User: The target is Plethodontid modulating factor, from Plethodontinae.

Target sequence: MRSTALLIVLVALFSTGEALRCYELDGTIVECEPGNDDICMYFNDGAEEFRRCGMRGECEDIDAIMKTDSTTFQCCSDDLCNA

Starting minibinder: GISKVILFYLKMMPTKEELRRMRRRGKKGEEEEFVEEMLREFLREMGEDQEKYRDLVEGYKKEDKEAFLKEFEKIESPEVKHFLTLILGFFAKL

Predicted starting complex, target first:
Amino acid sequence: MRSTALLIVLVALFSTGEALRCYELDGTIVECEPGNDDICMYFNDGAEEFRRCGMRGECEDIDAIMKTDSTTFQCCSDDLCNA
Amino acid sequence: GISKVILFYLKMMPTKEELRRMRRRGKKGEEEEFVEEMLREFLREMGEDQEKYRDLVEGYKKEDKEAFLKEFEKIESPEVKHFLTLILGFFAKL
Repeated sequence: MRSTALLIVLVALFSTGEALRCYELDGTIVECEPGNDDICMYFNDGAEEFRRCGMRGECEDIDAIMKTDSTTFQCCSDDLCNA
Repeated sequence: GISKVILFYLKMMPTKEELRRMRRRGKKGEEEEFVEEMLREFLREMGEDQEKYRDLVEGYKKEDKEAFLKEFEKIESPEVKHFLTLILGFFAKL
């Protein structure tokens, strides 16, 4: 039978499973660190491809510079969305 | 071009944990020296003359906002301007 302490530990373990996951630059999957886990990033200019976790503010800054070129740079917030 | 700026930014930024450790140590000027190093590496990649930016860097390191903004507005290279914007924007959000 589960104790209250065991239930708390299990809830904590399952809560950590809710962290955003993204692909990284070498195609591996990482669980994003707190504070760098708002979004996944994808970059592809036809010559270079890059992926990582990021902050929403980074996306906003890059989007302001790129001005709507969504084919080169994209941010997304669903699990593993930057494949 | 702008895609090179973004790629360089994405590849060169330290992890958030590395930046938090830098701030936790609280060494005077460590964050500013990091930004200076990133700019130096970017300027080298772009083939830019680093002496053109000496006053900009000096203003940043001394926390002289007025001097920094004057030099920032003088920057002719849109790539350098955008790179600085991304780097400083990142630190402002920590």

Model: All structures and outcomes here are computed, with each effect taken from a model's assessment of the interface rather than a measurement.

User: The first trial changes the binder's leucine 10 to methionine and lysine 16 to threonine. Leu10 packs against target Met41, Phe43, Phe50 and Phe73, and Lys16 against Gly35, Asn36 and Met55. Should binding be worse?

Model: No, it is predicted to be far better, making this the current lead. Met10 trades Phe73 for target Arg52, and Thr16 hydrogen-bonds to target Glu24. Binder Met13 and Pro14 gain backbone hydrogen bonds to Arg52, which may anchor their loop. Neither mutation can be credited alone.

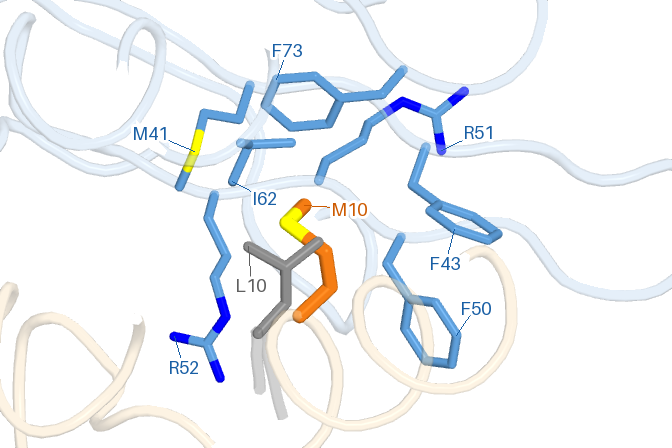
Leucine 10 to methionine near Met41, Phe43, Phe50 and Arg52, with the old side chain gray, the new one orange and target residues blue. The close-ups each come from a single predicted structure, whose polar contacts are dashed; the text goes by what most predictions agree on, which may be fewer bonds.

User: Next come arginine 20 to phenylalanine and phenylalanine 90 to tryptophan. Arg20 bonds to the target's Glu31 backbone and Glu33, while Phe90 rests on Met55 and Glu58. Weaker or stronger?

Model: Much weaker, by prediction. Trp90 keeps both partners, but Phe20 has no lasting contact, and the binder shifts, losing the loop's bonds to Arg52. The missing salt bridge is a plausible cause, though tryptophan may contribute.

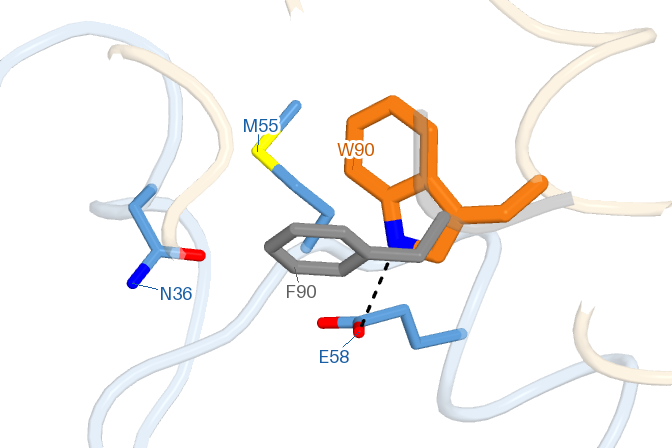
Phenylalanine 90 to tryptophan, with target Asn36, Met55 and Glu58.

User: After just arginine 20 to tyrosine, at that same contact with Glu31 and Glu33, how well is it expected to bind?

Model: Far less well, the model predicts. Tyr20 only packs against target Gly35, and the binder moves. Neither aromatic replacement supplies the positive charge this acidic patch seems to need.

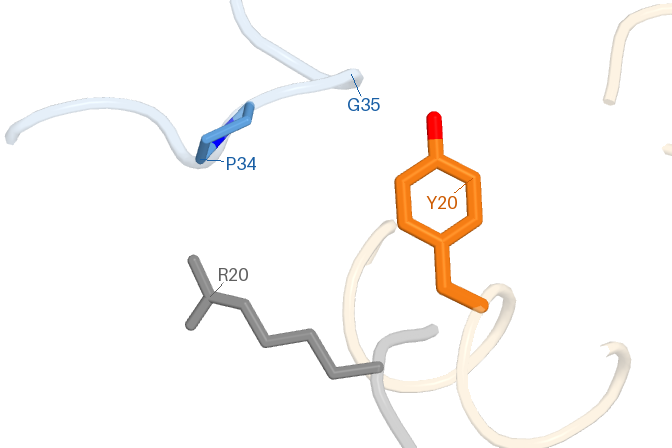
Arginine 20 to tyrosine near target Pro34 and Gly35, with the old binder laid onto the new pose.

User: Binder Leu19 touches target Asn36, and Leu94 touches Met55. Would leucine 19 to lysine with leucine 94 to lysine be worse than the current lead?

Model: Yes, far worse by prediction. Neither lysine holds a contact, and the binder shifts. These uncharged partners may suit nonpolar packing better, but the two effects cannot be separated.

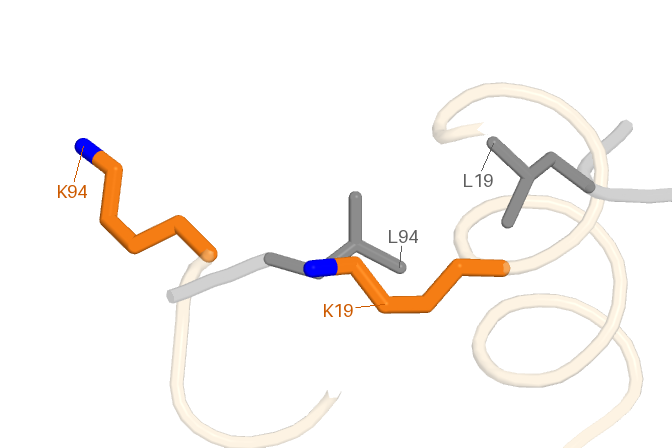
Leucine 19 to lysine and leucine 94 to lysine, with the old binder laid onto the new pose and no target residue close enough to draw.

User: Does phenylalanine 90 to valine, over target Met55 and Glu58, weaken or strengthen predicted binding?

Model: It is expected to weaken it greatly. Val90 loses Met55 and only grazes Glu58, and the binder repositions. Valine is probably too short to span the two.

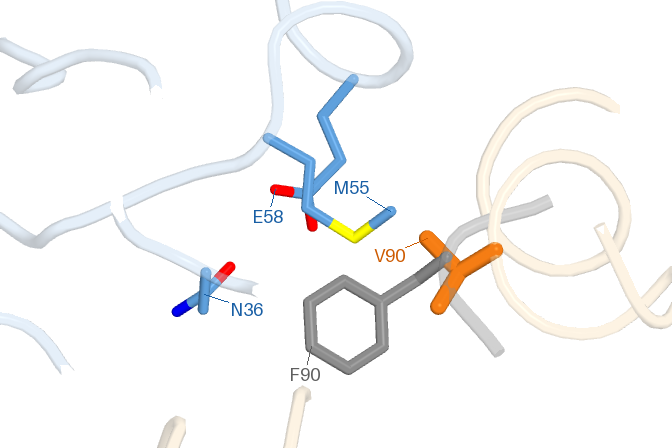
Phenylalanine 90 to valine, with target Asn36, Met55 and Glu58.

User: Met10 sits against target Met41, Phe43, Phe50 and Arg52, while Thr15 brushes Glu24, Leu25 and Arg52. How does methionine 10 to leucine with threonine 15 to glutamate fare?

Model: Predicted binding falls sharply. Leu10 packs on Ile62 instead of Arg52, Glu15 finds no steady partner, and the loop's bonds to Arg52 vanish as the pose changes. Leucine's branching or a negative charge near Glu24 could be responsible.

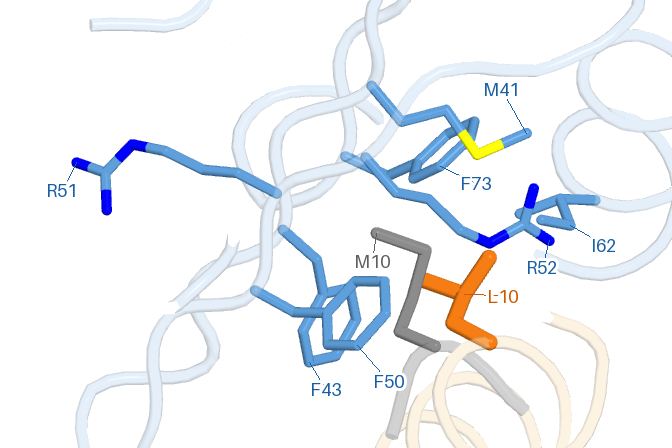
Methionine 10 to leucine, with target Met41, Phe43, Phe50, Arg52 and Ile62.

User: Lys93 lies on target Met55 and Gly57 and forms a salt bridge with Asp61. Is lysine 93 to arginine worse?

Model: No, it is expected to bind about the same, so Lys93 stays. Arginine keeps all three partners, suggesting that either long, positive side chain serves.

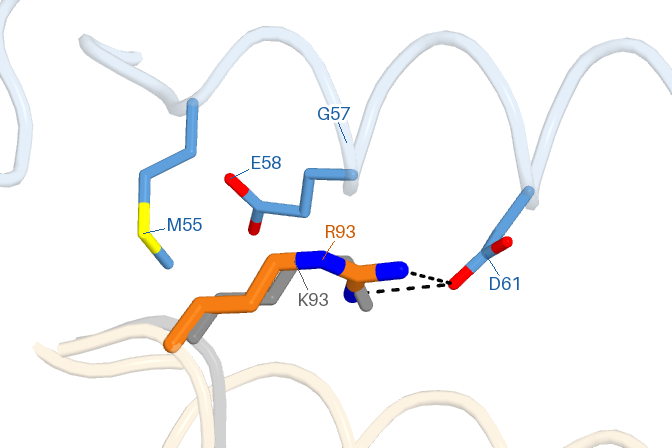
Lysine 93 to arginine, with target Met55, Gly57 and Asp61.

User: Arg23 pairs with target Glu33 and bonds to the Pro34 backbone, while Leu86 packs against Asp61, Ile62 and Ile65. Is arginine 23 to asparagine with leucine 86 to tryptophan weaker or stronger?

Model: Far weaker, as modelled. No reliable pose emerges, so the new contacts are unknown. Asparagine removes a charge and tryptophan may crowd the target's helix, but either explanation is conjecture.

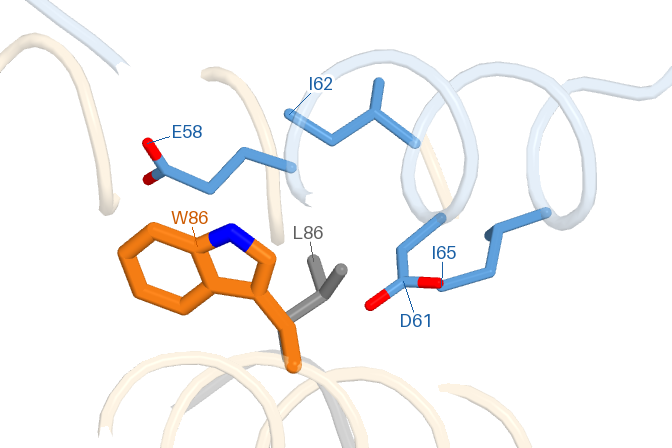
Leucine 86 to tryptophan near target Asp61, Ile62 and Ile65, with the variant laid onto the earlier design's pose.

User: Tyr9 hydrogen-bonds to target Glu58 and leans on Ile62. What happens after tyrosine 9 to phenylalanine?

Model: It is predicted to bind far less well. The ring still meets Ile62, but the bond to Glu58 disappears with the hydroxyl, which points to that bond as an important one.

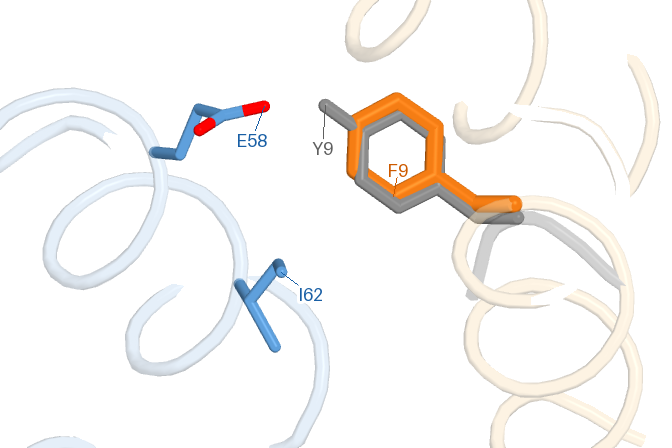
Tyrosine 9 to phenylalanine, with target Glu58 and Ile62.

User: Phe90 and Leu94 both touch target Met55, and Phe90 also touches Glu58. Should phenylalanine 90 to leucine with leucine 94 to methionine bind worse?

Model: Yes, much worse in the model. Leu90 retains only Glu58, Met94 has no stable contact, and the binder shifts. Losing the packing on Met55 may be the cause, with blame possible on either side.

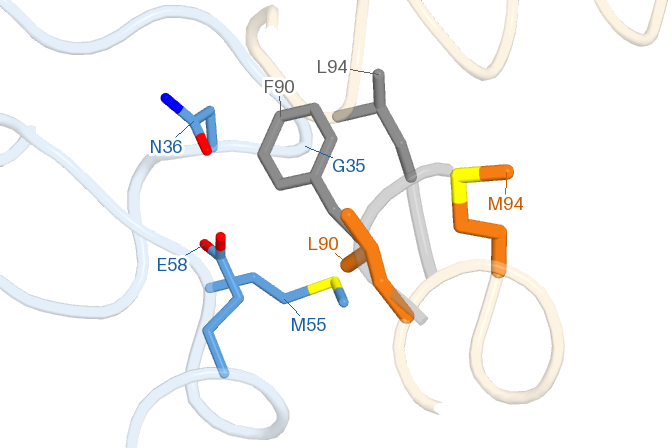
Phenylalanine 90 to leucine and leucine 94 to methionine, with target Asn36, Met55 and Glu58.

User: Ile2 packs against target Ile65 and Met66. Is isoleucine 2 to glutamine weaker or stronger?

Model: Neither, by prediction, and Ile2 stays. Gln2 keeps Met66 but drops Ile65, while binder Ile6 picks up target Phe73. This end of the helix appears tolerant.

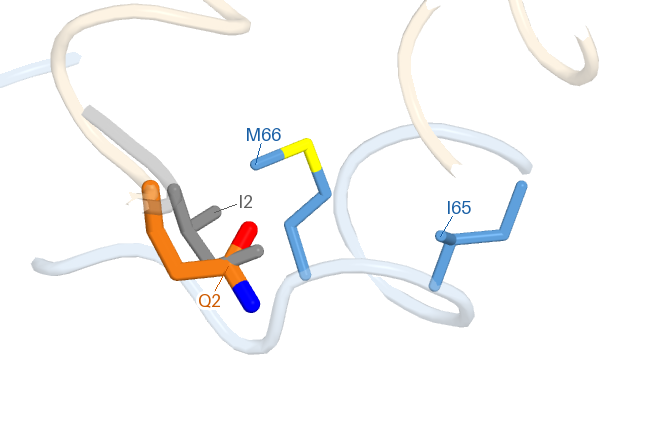
Isoleucine 2 to glutamine, with target Ile65 and Met66.

User: How is binding after arginine 23 to tyrosine, where the arginine holds target Glu33 and the Pro34 backbone?

Model: It is expected to be worse than before. Tyr23 still packs on Glu33, but the salt bridge and backbone bond are gone. Packing alone apparently cannot replace them.

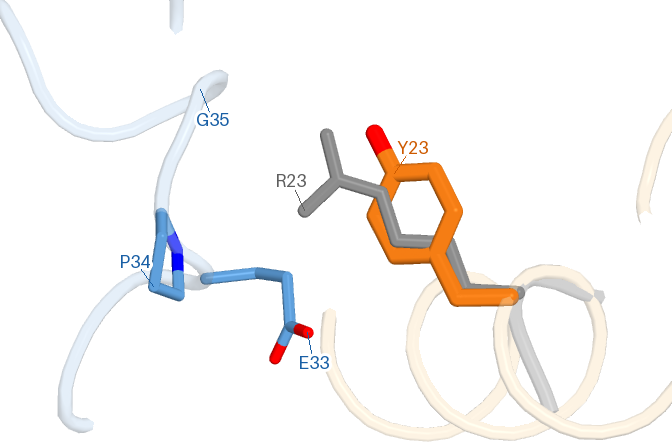
Arginine 23 to tyrosine, with target Glu33, Pro34 and Gly35.

User: Would methionine 10 to tyrosine, amid target Met41, Phe43, Phe50 and Arg52, be worse?

Model: Yes, it is predicted to be far worse, with no dependable pose to inspect. A rigid ring with a polar tip may not fit where flexible methionine does.

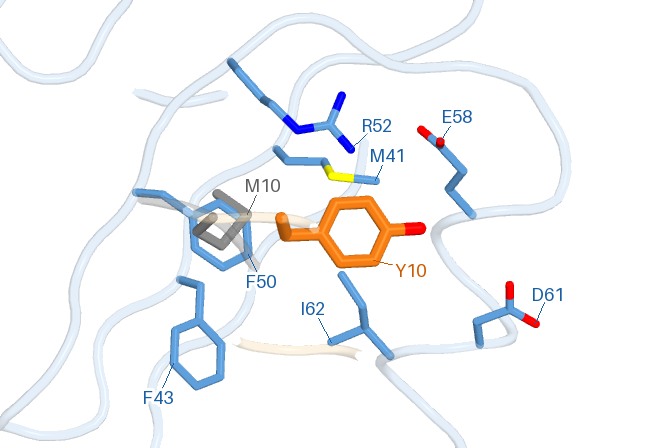
Methionine 10 to tyrosine, with target Met41, Phe43, Phe50 and Arg52.

User: Thr16 hydrogen-bonds to target Glu24, and Phe90 covers Met55 and Glu58. Is threonine 16 to isoleucine with phenylalanine 90 to methionine weaker or stronger?

Model: Much weaker, as computed. In a shifted pose, Ile16 leaves Glu24 for Gly35 and Met55, and Met90 touches only Glu58. A hydroxyl and an aromatic ring are removed together, so either loss could matter.

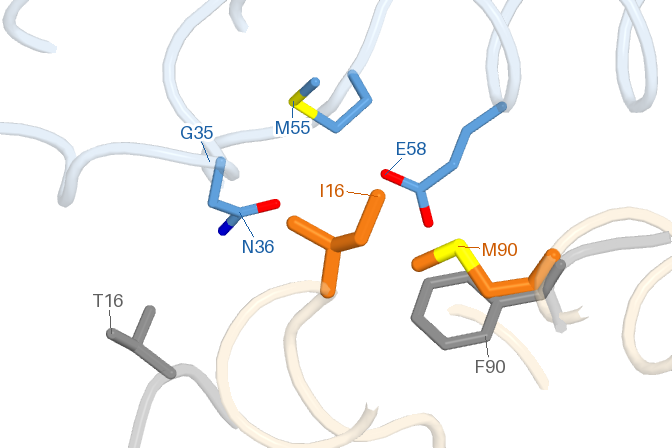
Threonine 16 to isoleucine and phenylalanine 90 to methionine near target Gly35, Met55 and Glu58, with the old binder laid onto the new pose.

User: Thr15 only skims target Glu24, Leu25 and Arg52. How does threonine 15 to serine do?

Model: It is predicted to bind less well. Ser15 still skims Glu24 and Arg52 but misses Leu25. So small a contact change hardly explains the result, though threonine's branching may help shape the loop.

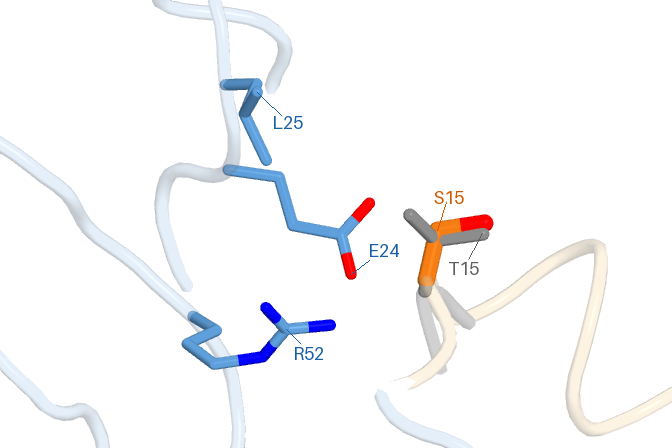
Threonine 15 to serine, with target Glu24, Leu25 and Arg52.

User: Leu7 packs against target Phe43, Glu48 and Phe50. Should leucine 7 to arginine bind worse?

Model: No, it is expected to bind better, and it becomes the current lead. Arg7 gives up Phe43, keeps Phe50 and forms salt bridges with target Asp45 and Glu48. A long, positive side chain seems to suit this border between aromatic and acidic residues.

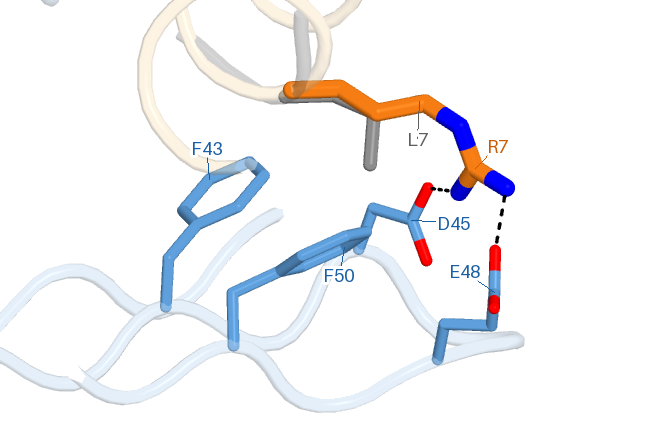
Leucine 7 to arginine, with target Phe43, Asp45, Glu48 and Phe50.

User: With Arg7 in place, is phenylalanine 90 to tyrosine, again over target Met55 and Glu58, weaker or stronger?

Model: Roughly equal by prediction, so the current lead stands. Tyr90 keeps both partners, and binder Leu19 gains target Glu33. The ring appears to do the work, with little added by the hydroxyl.

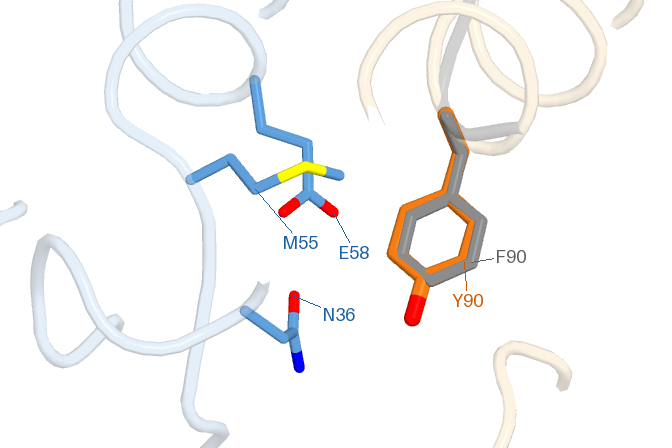
Phenylalanine 90 to tyrosine, with target Asn36, Met55 and Glu58.

User: Binder Phe72 has no steady target contact, while Phe90 has Met55 and Glu58. How is binding after phenylalanine 72 to lysine with phenylalanine 90 to tyrosine?

Model: It is predicted to be better than before, and both mutations are kept. Tyr90 packs as phenylalanine does, while binder Leu19 gains target Glu33 and Leu94 gains Asn36. Since Tyr90 alone is neutral, the gain seems to need Lys72, yet that lysine has no steady contact to explain it.

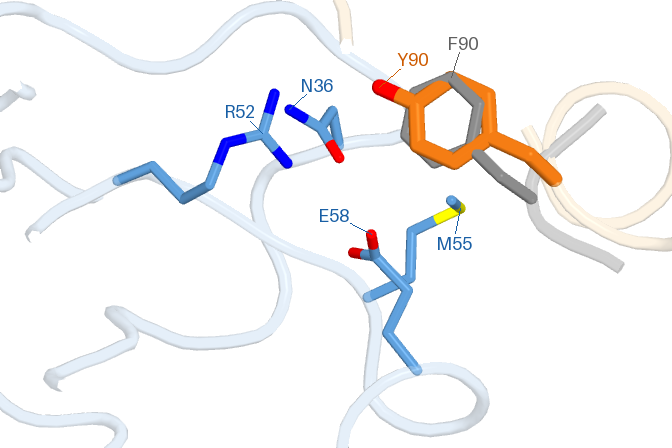
Phenylalanine 90 to tyrosine, with target Asn36, Arg52, Met55 and Glu58.

User: Which design is best overall?

Model: That last variant, carrying Arg7, Met10, Thr16, Lys72 and Tyr90. It has a confidently modelled interface and is predicted to bind far better than the start.

Final sequence: GISKVIRFYMKMMPTTEELRRMRRRGKKGEEEEFVEEMLREFLREMGEDQEKYRDLVEGYKKEDKEAFLKEKEKIESPEVKHFLTLILGYFAKL

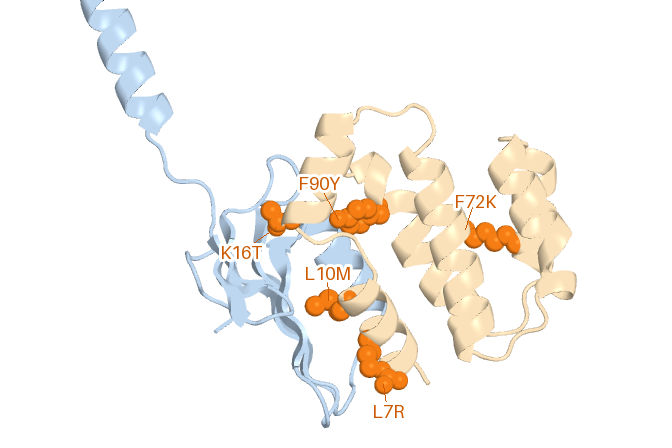
The final complex, with the target pale blue, the binder pale orange and side chains that differ from the start as orange spheres.

User: What does this target want from a binder?

Model: The predictions favor a nonpolar center ringed by polar contacts. Binder Met10 lies against target Met41, Phe43 and Phe50, with Ile6 and Leu86 covering Ile62. Position 90 favors phenylalanine or tyrosine across Met55 and Glu58, with Leu94 alongside.

Around these, the target's acids favor positive partners: Arg7 for Asp45, Arg20 and Arg23 for Glu33, and lysine or arginine at 93 for Asp61. Hydroxyls on binder Tyr9 and Thr16 meet Glu58 and Glu24, and the backbone of Met13 and Pro14 holds target Arg52, a link lost in many of the poorer designs.

The predictions argue against aromatics at 20 or 23, tyrosine at 10, phenylalanine at 9, serine at 15 and smaller aliphatic side chains at 90.